A lone tryptophan stood among the leucines, glutamines and charged side chains of a helical site on the target, a NADAR domain-containing protein from Cyanobacteriota.

Target sequence: MAIYFYKADQPYGCFSNFSPHPVTIDGKQWPTVEHYYQAHKLLGTPDQPLMEMIRQVATPEEAAAIGRDRARTIRADWKTAKRSVMWRGVLTKFLTHLDLQQTLLKTGEEWLIEDSPRDYYWGCGKDGSGQNELGKMLMQVRTQIRNEISQTQRDRID

Starting nanobody (VHH) sequence: EVQLLESGGGLVQPGGSLRLSCAASGFEIEYFEMSWVRQAPGKGPEWVSGIDGGGDSTYYARSVKGRFTISRDNSKNTLYLQMNSLRAEDTAVYYCARKGLPLPLLGLRGGVLYRGQGTLVTVSS

Predicted starting complex, target first:
């Protein structure tokens, strides 16, 4: 059994990086995980000053437009760094927002699949052949939160 | 379930070398700060070395800097400690470790420390 998610305003849309769930990372608040992800493509590049512009725009669509502009200089290590950047954003989101934690835990052992028609790395793509790395990451977050709760309850130290 | 299994300990002469391994399961080692901690007979635990999550930054206690090297292989989900120029005072049980997650909204402070059963390193003539 699988749960498909994509648009932030649809069922399970809260799992989308576009959902309006702010994260605070390294002392700065980001309106969505998408803002955080797109900005960190530019870290250490001549376009690093645009990270603040991305953080300040109102919508994740605007953030993505700035970060995806062909004129941007993307950090040289992005192919490997993007997983750690996404992990930090996604984990922080689900550690920060209790209602999201509860929603995620209630999915039990279901597969979580980002039903993105164009993204074959983070999502499943149009034909379902994508790697679904965001869905896998959400399932890992679910597992780690569950582990922490179970371990702490057994060893309870208030 | 988080599990960590250390191996590679043994008896070695002063000046010798050993390589410790830590096989991790239940989480992806790539995403977490990992460390080595040791406990000598009759002493409390001592932090030895750490490697940050997602990056290649490594850290060492002053007593081992320049002699020990921490590394990991994310494809094997395994942490390593290369120990060179071993001394008698390096004799200890060595543990690999991962910190728990802070969950303050659930009242959980993230104080849980995951570690394995350890592997004994004895440096003796």
């Amino acid at each position: 059994m699988a749960i498909y998610f994509y648009k932030a305003d649809q069922p399970y849309g809260c799992f989308s990086n576009f959902s309006p769930h702010p994260v605070t990372i390294d002392g700065k608040q980001w309106p969505t995980v998408e803002h955080y992800y797109q900005a960190h493509k530019l870290l250490g590049t001549p376009d690093q000053p645009l990270m603040e512009m991305i953080r300040q725009v109102a919508t994740p669509e605007e953030a993505a437009a700035i970060g995806r502009d062909r004129a941007r200089t993307i950090r040289a290590d992005w192919k490997t760094a993007k997983r750690s950047v996404m992990w930090r954003g996604v984990l922080t989101k689900f550690l920060t927002h209790l209602d999201l934690q509860q929603t995620l835990l209630k999915t039990g052992e279901e597969w979580l699949i980002e039903d993105s028609p164009r993204d074959y790395y983070w999502g499943c793509g149009k034909d379902g052949s994508g790697q679904n790395e965001l869905g896998k990451m959400l399932m890992q977050v679910r597992t780690q939160i569950r582990n922490e709760i179970s371990q702490t309850q057994r060893d309870r130290i208030d | 379930e988080v599990q960590l299994l250390e191996s590679g300990g043994g008896l070695v002469q002063p000046g010798g070398s050993l390589r410790l391994s830590c096989a991790a399961s239940g989480f992806e080692i790539e995403y977490f700060e990992m460390s080595w901690v040791r406990q000598a007979p009759g002493k409390g635990p001592e932090w030895v070395s750490g490697i940050d999550g997602g990056g290649d930054s490594t850290y060492y206690a002053r007593s081992v800097k320049g002699r020990f090297t921490i590394s990991r292989d994310n494809s094997k989900n395994t942490l390593y400690l290369q120990m060179n120029s071993l001394r008698a005072e390096d004799t200890a049980v060595y543990y690999c470790a991962r910190k728990g997650l802070p969950l303050p909204l659930l009242g959980l402070r993230g104080g849980v420390l995951y570690r394995g059963q350890g592997t004994l390193v004895t440096v003796s003539s």

All structures were computed, and every statement about binding is a prediction drawn from a modelled interface, not a measurement. Numbering runs sequentially along each chain, without an antibody scheme.

At the start, the binder's CDR1 lay against target R83 and W87, while its CDR3 surrounded target E148 and reached the neighbouring leucines. Each candidate carried one edit and was compared with the template, the best design up to that point.

The first candidate, L103N in CDR3, left predicted affinity about the same. Leucine had rested against target E148, whereas asparagine leaned on target L95. One contact may have made up for the other, and the template kept its leucine.

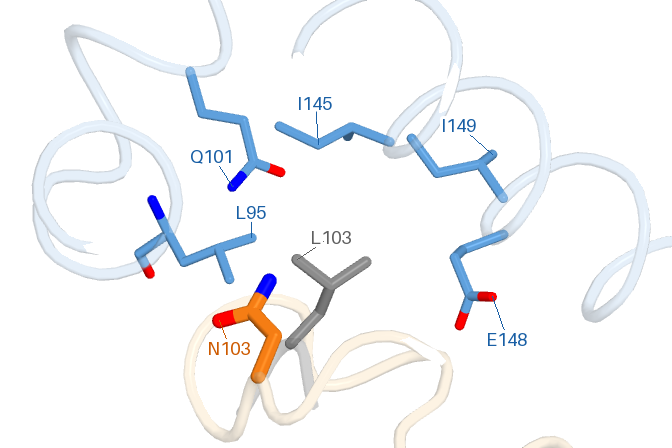
L103N is shown with target L95, Q101, I145, E148 and I149, with the old side chain gray, the new one orange and target residues blue. Only one of the repeated predictions is pictured each time, with dashes for its possible hydrogen bonds; the text goes by what most predictions agree on, which may be fewer bonds.

Y31A, in CDR1, was predicted to diminish binding. Tyrosine had hydrogen-bonded to target R83 and lain against target W87. The alanine variant could not be placed reliably, but a methyl group would presumably replace neither the hydroxyl nor the broad ring.

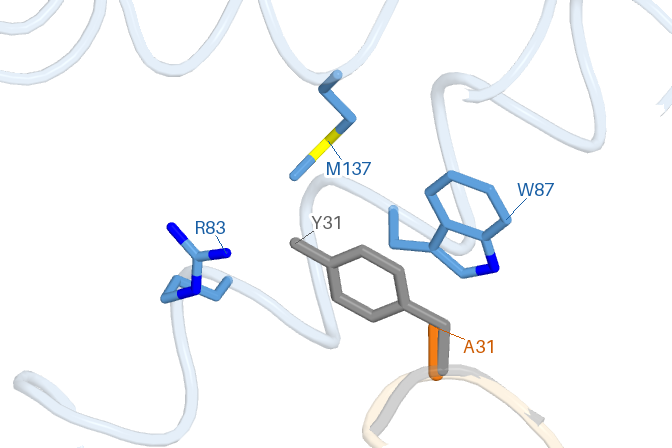
Y31A is laid onto the earlier design's pose beside target R83, W87 and M137.

With L101Y in CDR3, predicted affinity fell sharply. Leucine had fitted against target L91, Q144 and E148, its backbone hydrogen-bonded to that glutamate. No dependable pose emerged for tyrosine, whose longer, rigid side chain may have been too much for this space.

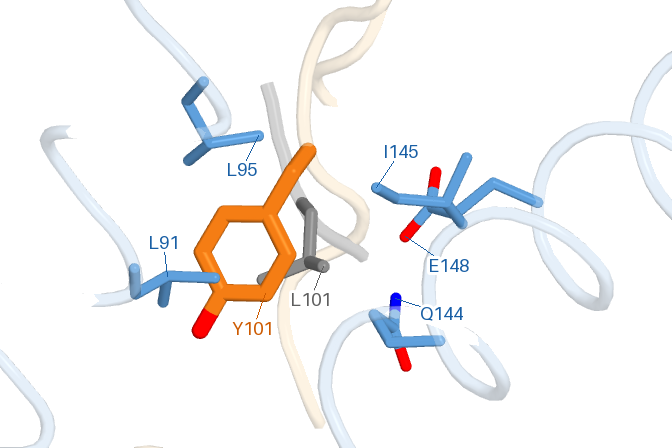
L101Y appears among target L91, L95, Q144, I145 and E148.

L105Y, farther along CDR3, outperformed the template in silico and was carried forward. Tyrosine preserved leucine's contact with target L98 and also reached target Q101, forming a hydrogen bond, although binder L108 lost touch with target T152. A ring tipped with a hydroxyl seemed to suit a patch where nonpolar and polar residues adjoined.

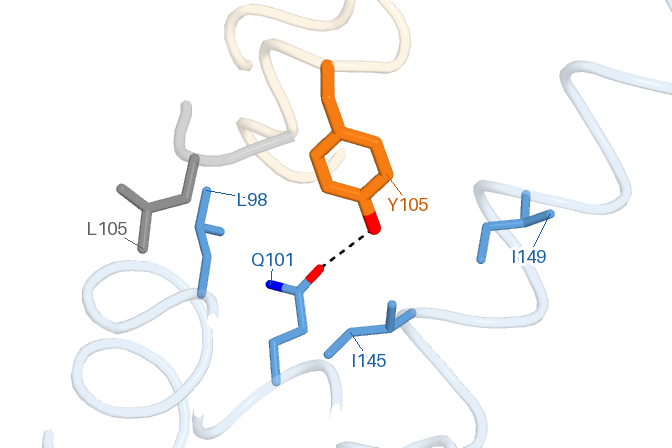
L105Y is shown near target L98, Q101, I145 and I149, with the old binder laid onto the new pose.

L101A made the binder far less likely to bind, by the model. In the updated template, leucine touched target L91, L95, Q144, I145 and E148, a largely hydrophobic pocket. The variant's placement was uncertain, but alanine probably left much of that pocket empty.

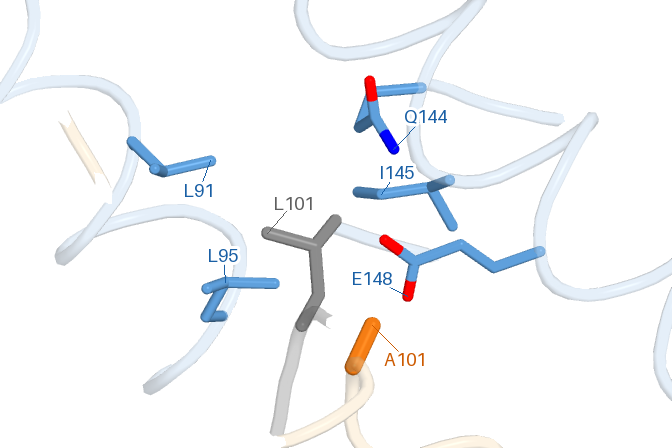
L101A is drawn with target L91, L95, Q144, I145 and E148.

The CDR3 edit Y114K was predicted to destabilize the complex severely. Tyrosine had both pressed against target E148 and hydrogen-bonded to it. Lysine might in principle pair with a glutamate, yet it yielded no trustworthy pose, suggesting that a flexible positive charge could not stand in for the ring and its hydroxyl.

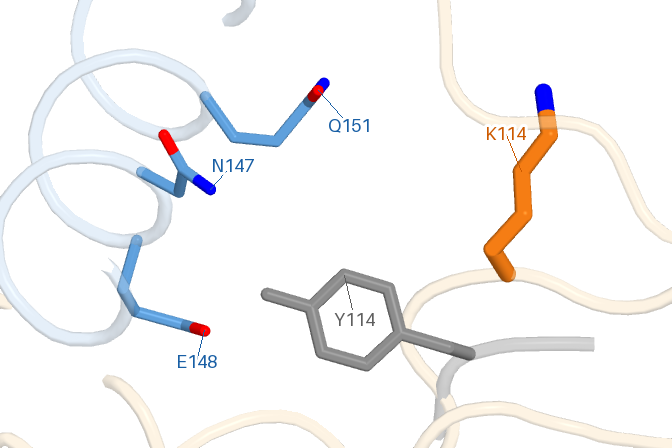
Y114K appears beside target N147, E148 and Q151.

The Y31V candidate underperformed in silico by a wide margin. In this template, tyrosine contacted target R83, W87 and Q140, with a backbone hydrogen bond to the tryptophan. Valine's contacts could not be assigned with confidence. Taken with alanine, the result implied that a small nonpolar side chain lacked the reach needed here.

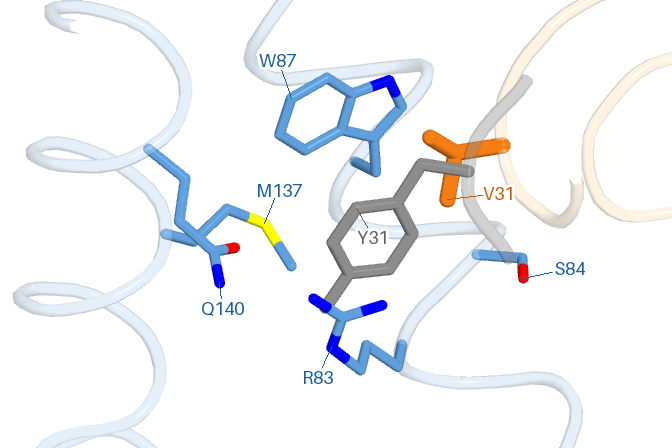
Y31V is shown with target R83, S84, W87, M137 and Q140.

L103F performed about as well as the template in silico and was not adopted. Phenylalanine retained the contact with target E148 and added target L95, but binder L106 parted from target I149. The gain and the loss may have cancelled.

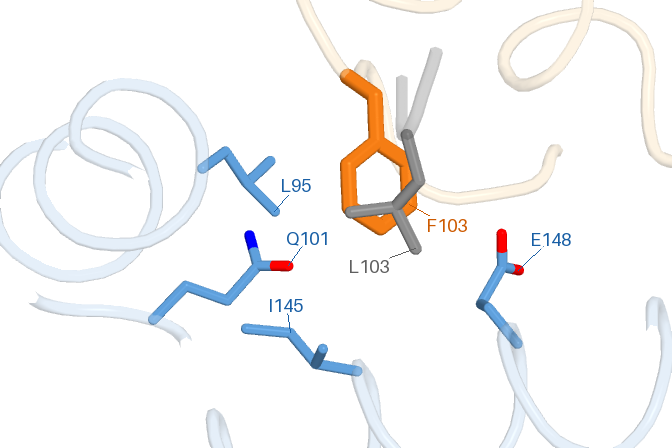
L103F is drawn near target L95, Q101, I145 and E148.

V112R, in CDR3, was predicted to boost binding and joined L105Y in the template. Valine had made no lasting contact with the target in the preceding template. Arginine formed salt bridges with target E148 and D155, lay along Q151 and hydrogen-bonded to T152. Its length and positive charge probably let it span acidic residues two helical turns apart, which the short, neutral valine could not do. Elsewhere, binder Y31 gained contact with target M137.

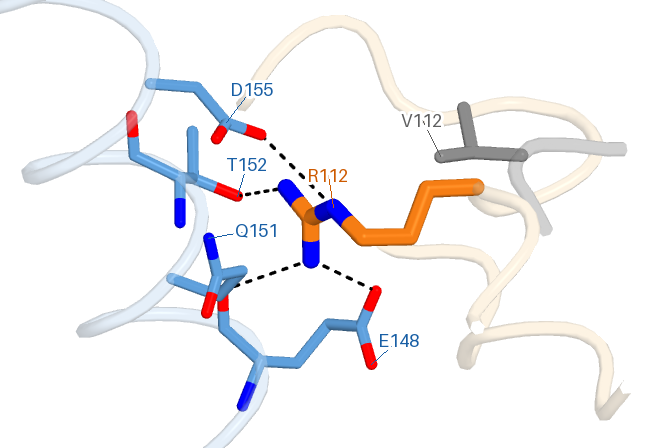
V112R appears with target E148, Q151, T152 and D155.

After the edit L101N, predicted affinity dropped steeply. Leucine had still occupied the pocket around target L91, L95 and I145, and no reliable arrangement was found for asparagine. Because the two are fairly close in size, the likely penalty was burying a polar amide among hydrocarbon side chains.

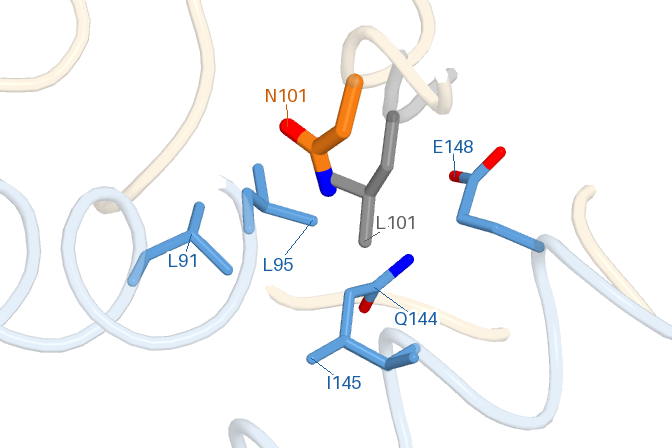
L101N is shown among target L91, L95, Q144, I145 and E148.

F27L, in CDR1, was predicted to diminish binding greatly. Phenylalanine had only grazed target Q140 and Q144, and leucine grazed just the latter, but neighbouring binder E28 lost its salt bridge to target R83. The ring may therefore have mattered indirectly, by supporting the shape of the loop.

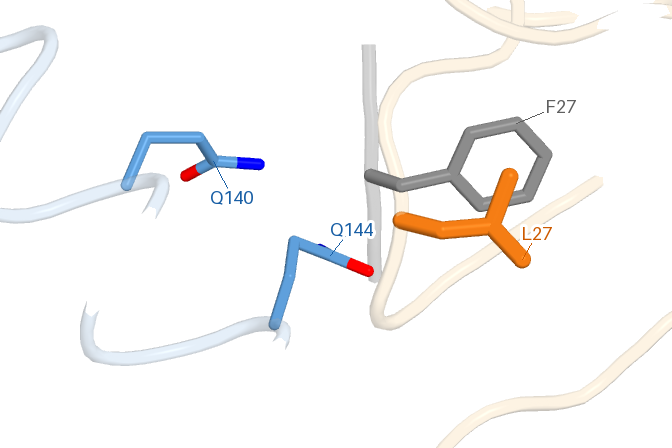
F27L is drawn beside target Q140 and Q144.

By the model, the L103H candidate was much less likely to bind. Leucine had touched target E148, while the histidine variant had no well-defined pose. Asparagine and phenylalanine had been tolerated here, albeit in earlier templates, so neither polarity nor bulk alone accounted for the loss, and the contacts left it unexplained.

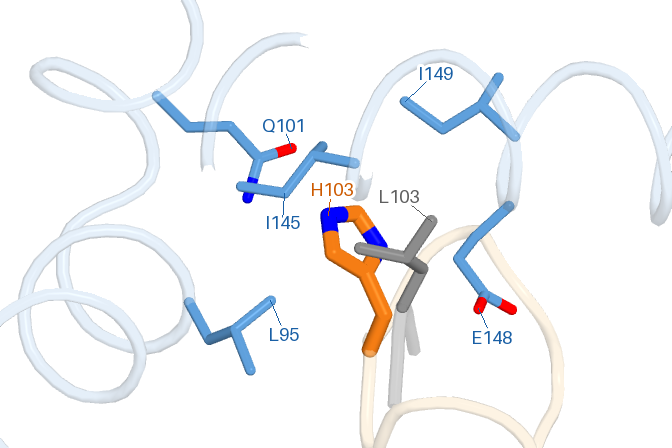
L103H appears near target L95, Q101, I145, E148 and I149.

F27M underperformed the template in silico. Methionine brushed target Q140 and Q144 much as phenylalanine had, and the backbone of binder L106 even gained a hydrogen bond to target R156. These contacts did not explain the decline, though it was consistent with a structural role for the ring.

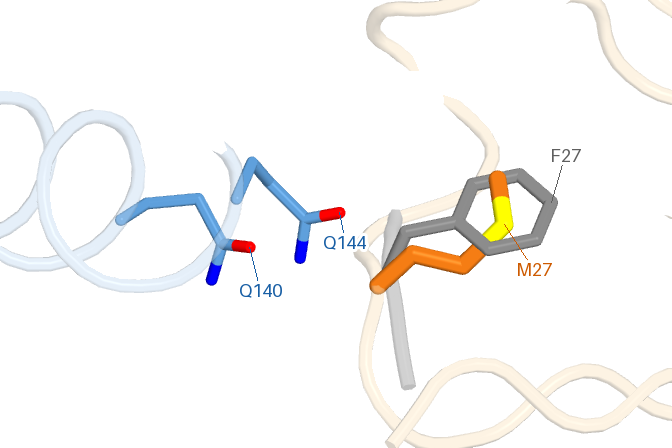
F27M is shown next to target Q140 and Q144.

Y105L, which restored the starting residue, was predicted to destabilize the complex markedly. Leucine touched target T96, H97 and L98 but could not supply tyrosine's hydrogen bond to target Q101. The exchange had now favored tyrosine in both directions, pointing to that bond as its probable advantage.

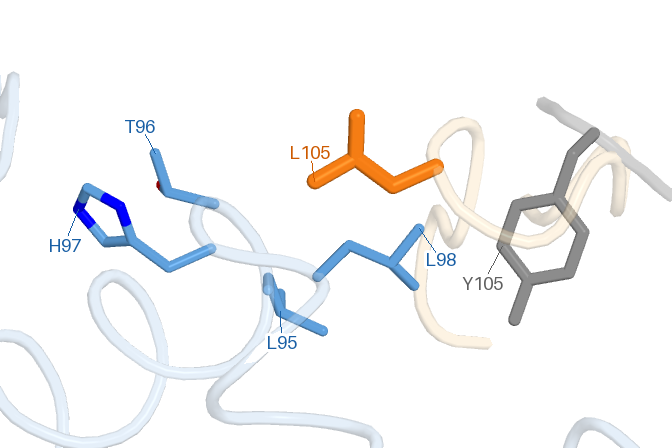
Y105L is drawn with target L95, T96, H97 and L98, with the old binder laid onto the new pose.

With G54F in CDR2, predicted affinity rose, and the candidate became the template. Glycine had scarcely reached target S84, whereas phenylalanine settled against target R83, S84 and W87, plausibly covering more of the tryptophan's nonpolar surface. Binder E1, Y31 and L103 gained contacts with target R154, Q140 and I145, respectively. In exchange, target R83 lost its salt bridge with binder E28 and its packing against binder Y31, although it was hydrogen-bonded to that tyrosine and paired with binder E30 in the new model.

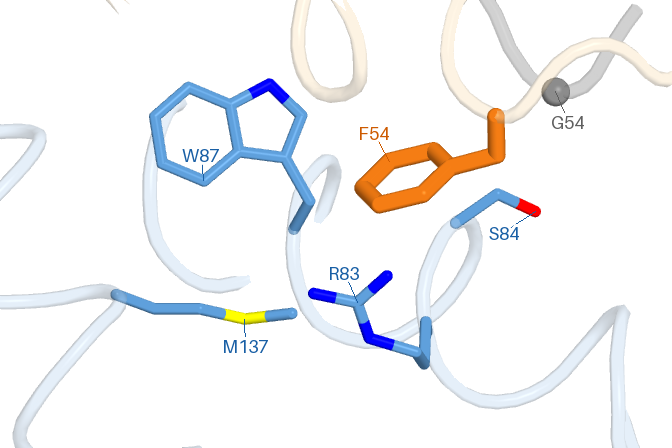
G54F appears beside target R83, S84, W87 and M137.

L101Y, applied to this template, again lowered predicted affinity sharply. This time tyrosine could be placed, and it met the same target residues as leucine and kept the backbone hydrogen bond to target E148. However, hydrogen bonds from binder G26 to target N147 and from binder Y31 to target R83 disappeared, as did the contact of binder P102 with target L95. Binder L103 and L106 gained contacts with target I149 and R156, respectively, apparently too little to compensate. The larger ring seemed to fit only by disturbing the surrounding interface.

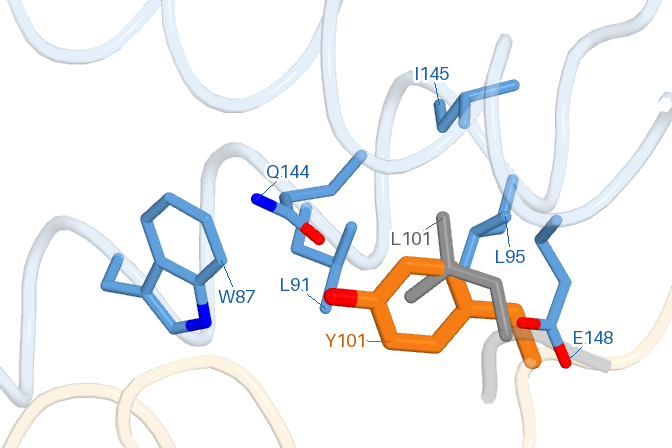
L101Y is shown with target W87, L91, L95, Q144, I145 and E148.

The best design overall combined L105Y, V112R and G54F. It far outperformed the starting nanobody in silico, and its interface was predicted with confidence.

Final sequence: EVQLLESGGGLVQPGGSLRLSCAASGFEIEYFEMSWVRQAPGKGPEWVSGIDGFGDSTYYARSVKGRFTISRDNSKNTLYLQMNSLRAEDTAVYYCARKGLPLPYLGLRGGRLYRGQGTLVTVSS

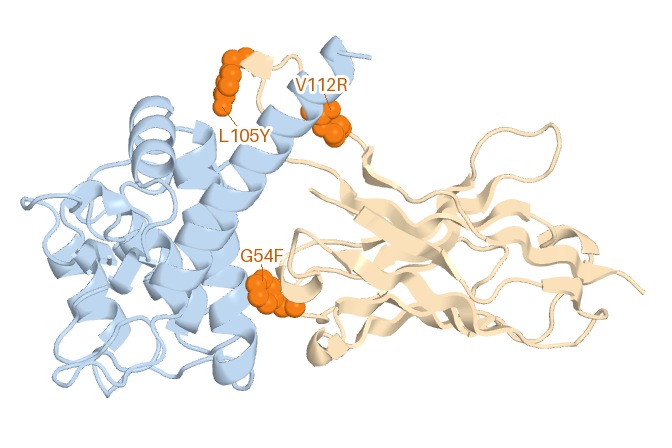
The whole final complex is shown with the target pale blue, the binder pale orange and the side chains that differ from the start as orange spheres.

For this target, the predictions favored a closely fitted hydrophobic centre flanked by aromatic and charged side chains. At the centre, binder L101 suited the pocket of target L91, L95 and I145 better than the smaller, polar or aromatic replacements tried. Around target R83 and W87, the preference was for rings, supplied by binder Y31 and F54, while binder Y105 offered both packing and a hydrogen bond to target L98 and Q101. On the acidic stretch, binder R112 bridged target E148 and D155, with binder Y114 and the unedited R98 also engaging the glutamate. The models argued against shrinking binder Y31, putting lysine at 114 or histidine at the otherwise tolerant 103, and trading F27 for leucine or methionine, even though that ring hardly met the target.